Engineer: The target is a PqqD family protein from unclassified Gemmatimonadota: MRLPTADPQVICCGVAGGAVLLSTEQEVYYGLNTVGAYVWEHLPPVCQTVEQLSAALSALHPDVPVESIRADIQELLDALGAHGLVHSPVGAPTCDDSVAPHSVS

The starting binder is a nanobody, numbered sequentially along its chain: EVQLVESGGGLVQPGGSLRLSCAASGRSFSLYDMGWFRQAPGKGRELVASISSDGGSTYYPDSVEGRFTISRDNAKRMVYLQMNSLRAEDTAVYYCAAARPFGPLGEWHYWGQGTQVTVSS

A model of the two together, with the target as the first chain:
Amino acid sequence: MRLPTADPQVICCGVAGGAVLLSTEQEVYYGLNTVGAYVWEHLPPVCQTVEQLSAALSALHPDVPVESIRADIQELLDALGAHGLVHSPVGAPTCDDSVAPHSVS
Amino acid sequence: EVQLVESGGGLVQPGGSLRLSCAASGRSFSLYDMGWFRQAPGKGRELVASISSDGGSTYYPDSVEGRFTISRDNAKRMVYLQMNSLRAEDTAVYYCAAARPFGPLGEWHYWGQGTQVTVSS
């Protein structure tokens, strides 16, 4: 499943134990812990799919089942999208199938 | 999602010590930040300790700094609050809370039922 992309107007500042995001549109600060900051830093173009990101994070947390890591990443991405901090890729070329017959729908 | 259950509350004399425990069930505990809050009668909830998901960063407000210590054991899915040099003003219901890797700054997503701590002579 393709990863969403970061909103270009969101400012990310690294801090001890994670990061702080500022939505300049909403004037609200958001917190990312170390795991959240890792996910943010690995949004496209670093990783392209949820599967790639889950595998990368799973390698860092071998004591956590990969199914649990994928579920938490998806919850994180959904929450980021609900707050307007990321955007689903629509109509964009992707690396996962190289075919674009339905990229505009 | 995670479920949190506190234990270890009780009655203690001023100057005494008490250790609270929080058992987590559910998945991905080791990815969440954890915290302890307290709420005295007629007051709002206040954060008294927090610890990062990997245990590397802790925070304490001035009111408890040097007296309270948070720790976690990710293998056992436990969070602890060691409370030393207890005072009457520490009397409150203590809540364990968990924060997902992302949220509005200061937001905590999962809460336990609370455990009563009473400091009285």

Where do they meet?

Analyst: All structures and binding verdicts here come from computation, not measurement. The binder's CDR3 runs along the target's strand at Tyr29 to Leu32, with binder Phe102 lying among target Tyr30, Leu32, Leu76, Ala79, Leu80, His83 and Leu85. CDR1 meets target Asn33, Val35, His61, Ser68 and Asp72. Each mutant is built on and compared with the template, the best design so far.

Engineer: Does F102V, in CDR3, help or hurt?

Analyst: It is predicted to hurt. Valine still touches target Leu32, Leu76 and Leu80 but loses Tyr30, Ala79, His83 and Leu85. It seems too short to fill this largely hydrophobic pocket.

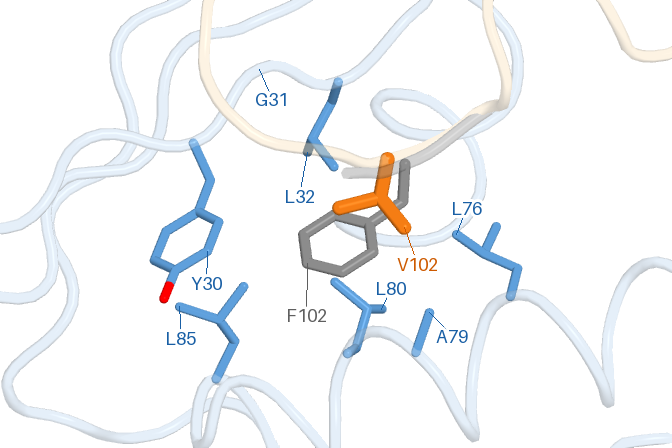
F102V near target Tyr30, Leu32 and Leu80, with the old side chain gray, the new one orange and target residues blue. Dashes in these pictures mark polar contacts in a single prediction; the discussion ignores those that don't recur across predictions.

Engineer: Is S28R/L31Q/Y32K/Y110Q a stronger binder?

Analyst: No, it is predicted to be far weaker, with no reliable pose. In the template, CDR1's Ser28 and Tyr32 hydrogen-bond to target Asp72, Leu31 rests against target Val35 and His61, and CDR3's Tyr110 only grazes the target. Disrupting that CDR1 cluster may be the cause, but no change is isolated.

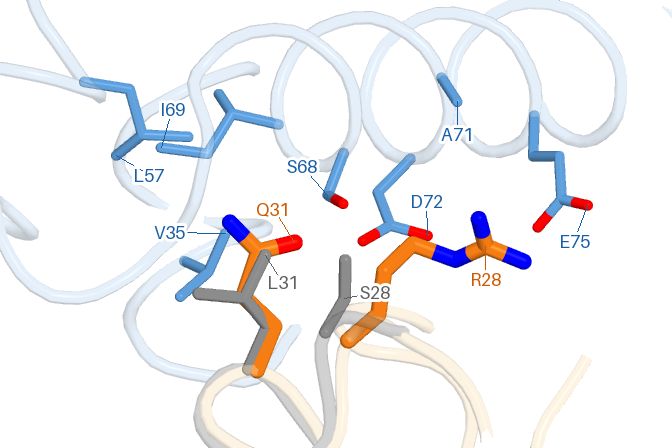
L31Q and S28R laid onto the template's pose, near target Val35, Ser68 and Asp72.

Engineer: Is it true that F102L/L105H would leave binding unaffected?

Analyst: No, predicted binding drops. Leu102 misses target His83 and Leu85. Further along CDR3, Leu105 has a backbone hydrogen bond to target Tyr29 and contacts Tyr29 and Tyr30, which histidine merely brushes. Either loss could contribute.

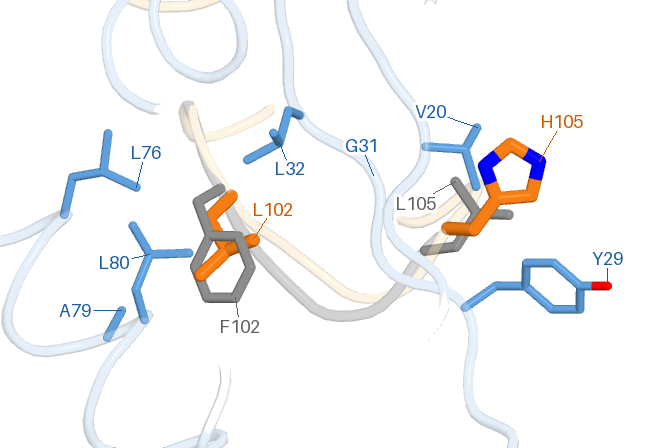
F102L and L105H near target Tyr29, Leu32 and Leu76.

Engineer: How does F102L alone alter the interaction?

Analyst: The modelled interaction is diminished, even without the histidine. Leucine loses target Leu76 and His83, although binder Pro101 picks up Leu76. Hydrophobicity apparently cannot replace the ring's broad, flat shape.

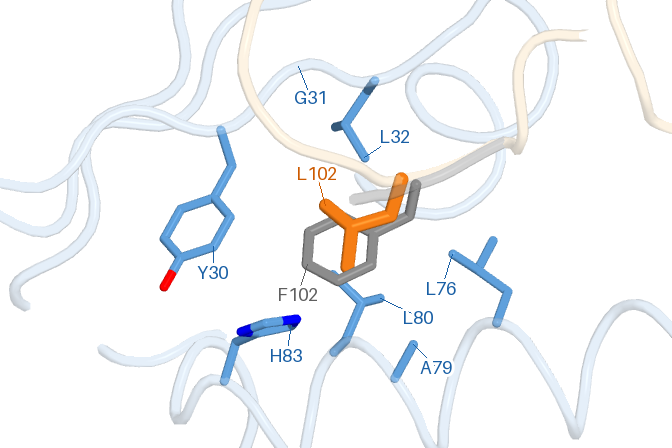
F102L among target Tyr30, Leu32, Leu76 and His83.

Engineer: True or false: relative to the template, F102W would favor binding.

Analyst: False; it is expected to disfavor binding. Tryptophan keeps target Tyr30 and Leu76 but lies toward Asp72 and Glu75, abandoning Leu32, Ala79, Leu80, His83 and Leu85. The larger ring probably does not fit inside.

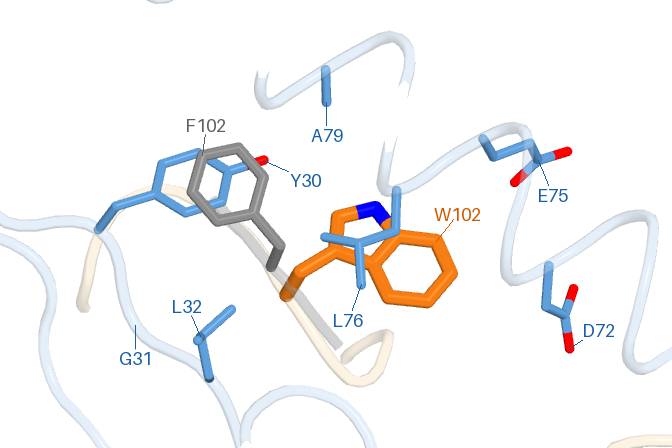
F102W near target Tyr30, Asp72, Glu75 and Leu76.

Engineer: Does S57T/R100K help or hurt?

Analyst: It helps in the prediction and becomes the template. CDR3's Arg100 only skims target Glu75, whereas lysine forms a salt bridge with it. In CDR2, position 57 grazes target Gly17 either way, and Ser53 gains a hydrogen bond to target Thr34. The salt bridge is a plausible cause, though the changes come together.

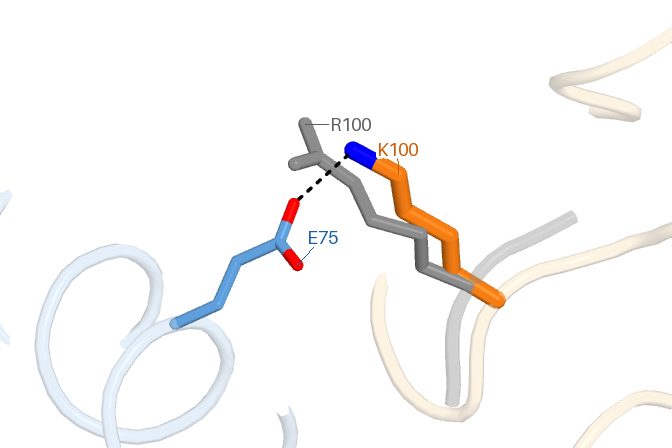
R100K beside target Glu75.

Engineer: Is R27Y/L31R/D33G/F102I a stronger binder?

Analyst: No, it is predicted to be far weaker, and its placement is uncertain. The changes remove Arg27, which forms salt bridges with target Asp72 and Glu75, Leu31, which lies on target Val35 and Ile69, Asp33, which touches target Asn33, and the Phe102 ring. The blame cannot be divided.

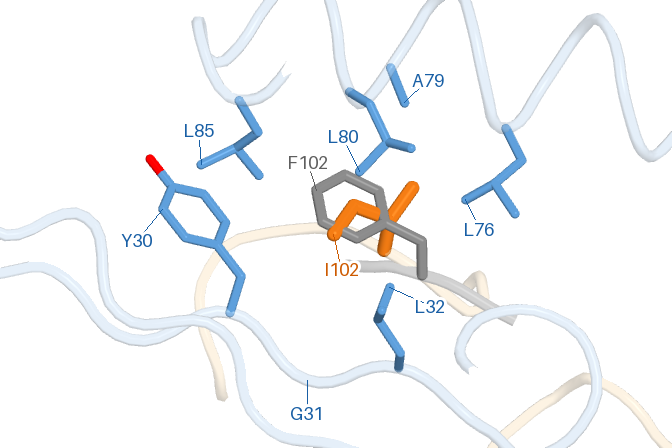
F102I near target Leu32, Leu76 and Leu80.

Engineer: Is it true that G103R would leave binding unaffected?

Analyst: No, predicted binding rises, and the template now includes it. Like glycine, this CDR3 arginine bonds to target Gly31 backbone to backbone. Binder Arg27, Lys100 and Pro104 gain packing on target Pro65, Glu75 and Tyr30 respectively, but Arg27's salt bridges and Leu105's backbone bond go. The new side chain has no clear partner, so the contacts leave the gain unexplained.

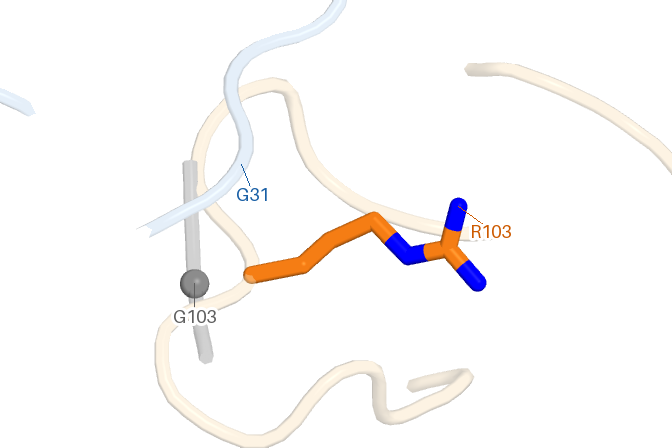
G103R beside target Gly31.

Engineer: How does L105P alter the interaction?

Analyst: The computed interaction is diminished. Leu105 has no lasting contact in this template, while proline touches target Val28 and Tyr30. Binder Ser30 loses a hydrogen bond to target His61, but nothing clearly accounts for the drop.

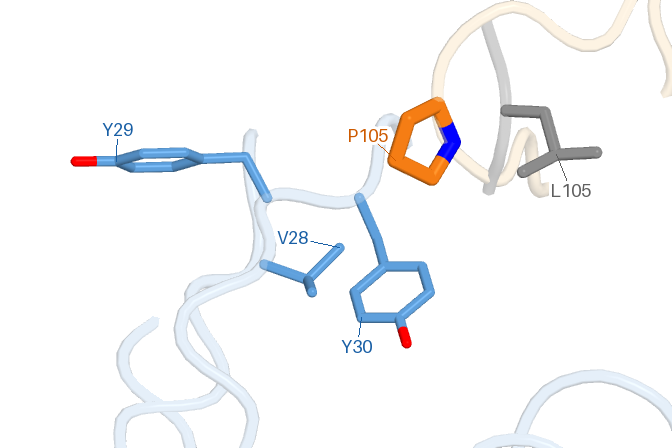
L105P near target Val28, Tyr29 and Tyr30.

Engineer: True or false: on this template, F102L would favor binding.

Analyst: False; it is predicted to disfavor binding heavily. Leucine gives up target Leu76, His83 and Leu85. Binder Thr57 also leaves target Ala16 and Gly17, and Ser30 loses target His61, suggesting that an underfilled pocket loosens other loops.

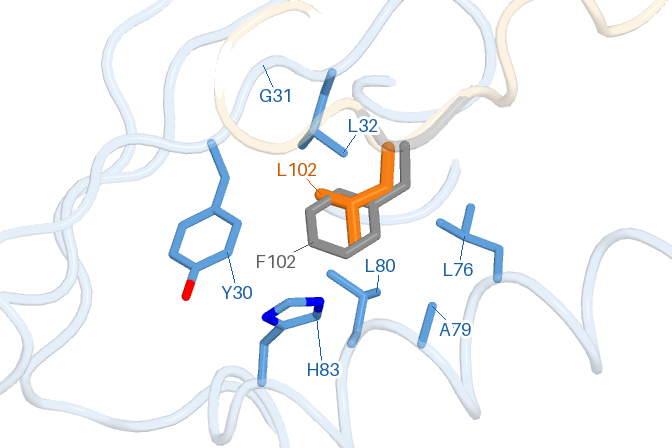
F102L among target Tyr30, Leu32, Ala79 and Leu80.

Engineer: Does M34A help or hurt?

Analyst: Neither, by the prediction, so the template stays. Neither side chain at this CDR1 position holds a contact with the target. Binder Ser30's bond to target His61 disappears here too, so that bond looks dispensable.

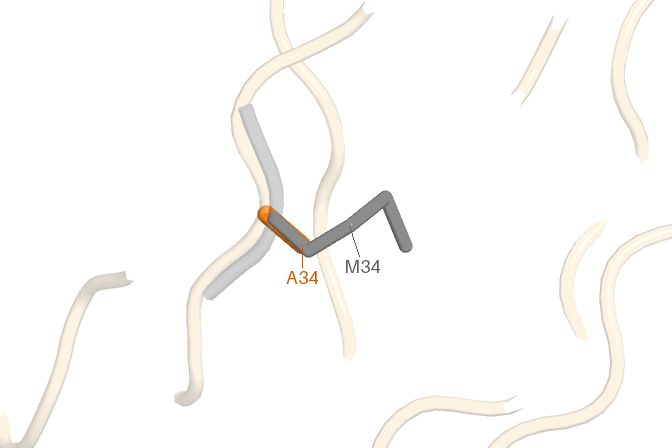
M34A, with no target residue close enough to draw.

Engineer: Is F102V a stronger binder on this template?

Analyst: No, it is predicted to be far weaker. Valine reaches only target Leu32 and Leu80, and CDR1 loses contacts with target His61, Asp63 and Pro65. Extra packing by binder Pro101 and Leu105 apparently cannot make up for the ring.

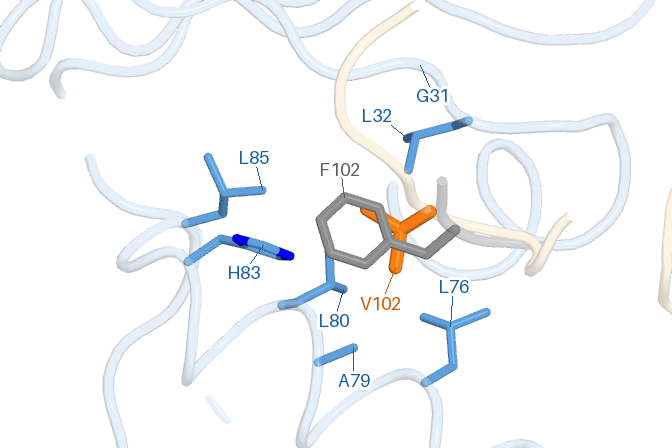
F102V among target Leu32, Leu76, Leu80 and His83.

Engineer: Is it true that P104R/L105P would leave binding unaffected?

Analyst: Yes, essentially unaffected in the model, and the template stays. At CDR3 position 104, arginine keeps proline's contact with target Tyr30 but loses His83, while Pro105 gains target Tyr29. The penalty predicted for L105P alone is absent, so its effect seems to depend on its neighbor.

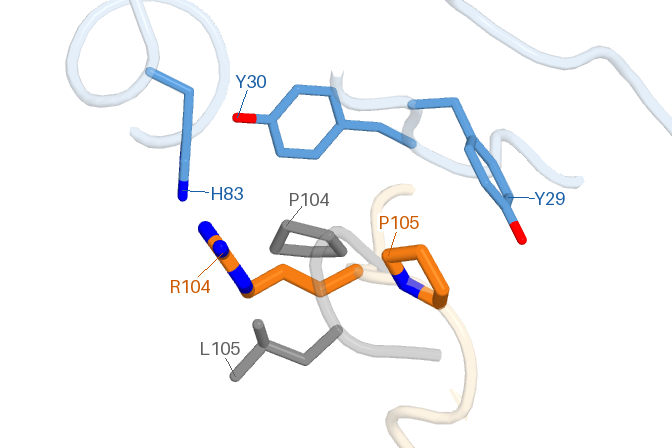
P104R and L105P near target Tyr29, Tyr30 and His83.

Engineer: How does A99L/F102V alter the interaction?

Analyst: The predicted interaction is greatly diminished. CDR3's Ala99 hardly reaches target Asn33, while leucine rests on it and adds a backbone hydrogen bond. But Val102 again holds only target Leu32 and Leu80. F102V alone fares similarly, so A99L offers no evident rescue.

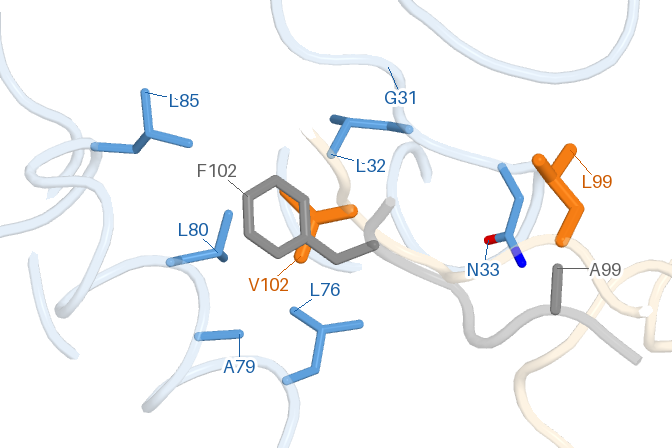
A99L and F102V near target Leu32, Asn33 and Leu80.

Engineer: True or false: relative to the template, S28G/L31G/P101E/P104S would favor binding.

Analyst: False; predicted binding falls sharply, and the pose shifts. Gly28 loses the hydrogen bond to target Asp72. Gly31 keeps the backbone bond to target Asn33 but sheds all of leucine's packing, and Ser104 lets go of target Tyr30 and His83. Glu101 retains proline's contacts and adds target Leu76, yet brings negative charge near target Asp72. Lost packing and repulsion may both contribute.

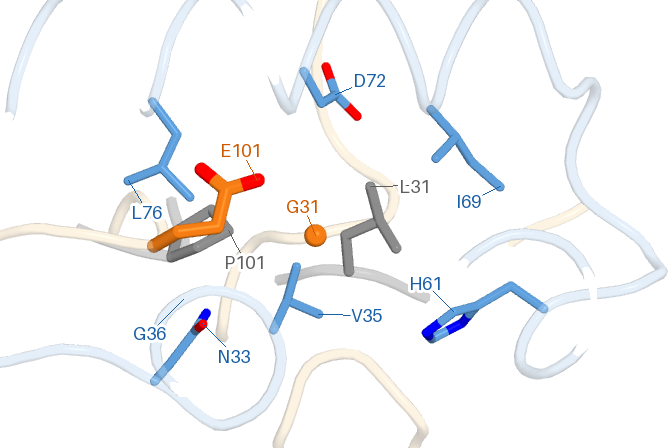
P101E and L31G near target Asn33, Val35 and Asp72.

Engineer: Does G56R/P101L/P104R/L105P help or hurt?

Analyst: It is predicted to help and becomes the template. Leu101 keeps proline's backbone bond to target Asn33 and its contact with Val35, trading packing on Asn33 for Gly36, Asp72 and Leu76. Binder Tyr32 gains a hydrogen bond to target Asp72, though CDR1 loses some contacts with target Asn33, His61 and Ile69. Arg104 and Pro105 lie on target Tyr30 and Tyr29. That pair is neutral by itself, and CDR2's position 56 makes no stable contact before or after, so P101L is the likeliest contributor, though it is not isolated.

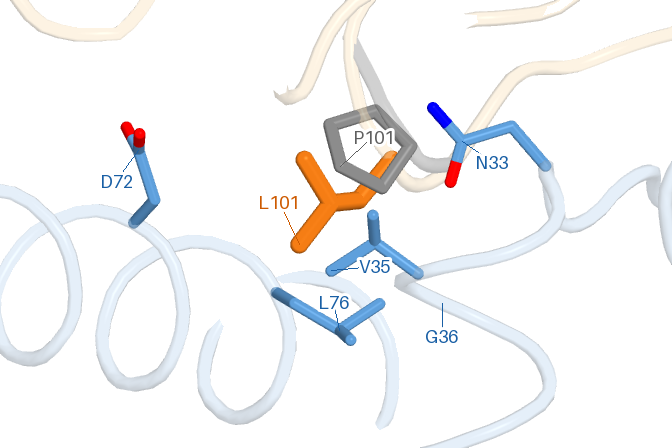
P101L among target Asn33, Val35, Gly36, Asp72 and Leu76.

Engineer: Which design is best overall?

Analyst: That one, carrying G56R/S57T/R100K/P101L/G103R/P104R/L105P. It has a confidently modelled interface and is predicted to bind far better than the start: EVQLVESGGGLVQPGGSLRLSCAASGRSFSLYDMGWFRQAPGKGRELVASISSDGRTTYYPDSVEGRFTISRDNAKRMVYLQMNSLRAEDTAVYYCAAAKLFRRPGEWHYWGQGTQVTVSS

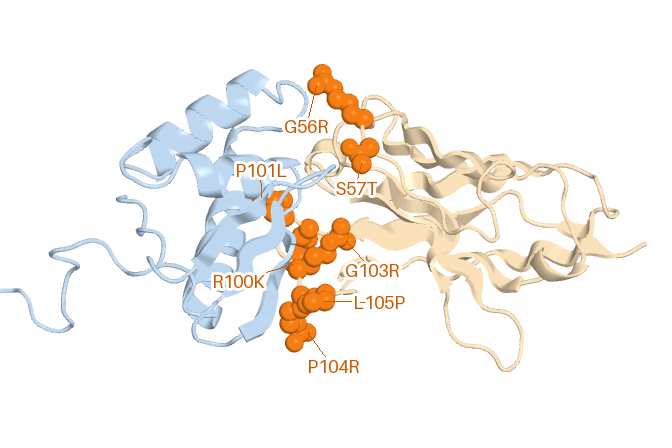
The final complex, with the target pale blue, the binder pale orange and side chains that differ from the start as orange spheres.

Engineer: What does this target want from a binder?

Analyst: Most clearly, the predictions favor phenylalanine at binder position 102, in the pocket lined by target Leu32, Leu76 and Leu80. Valine and leucine seem too small, and tryptophan too large. On either side, positions 101 and 103 bond through their backbones to target Asn33 and Gly31. Arginine is favored over glycine at 103 and, less certainly, leucine at 101 and lysine at 100, opposite target Glu75.

In CDR1, the favored designs keep hydrophobic Leu31 against target Val35, and the hydrogen-bond donors Ser28 and Tyr32 near target Asp72, although these only ever change in groups. Binder positions 104 and 105 allow some variation over the target's tyrosines. The predictions argue against replacing Phe102, adding Pro105 beside Pro104, stripping CDR1's contacts and, tentatively, placing an acid near target Asp72.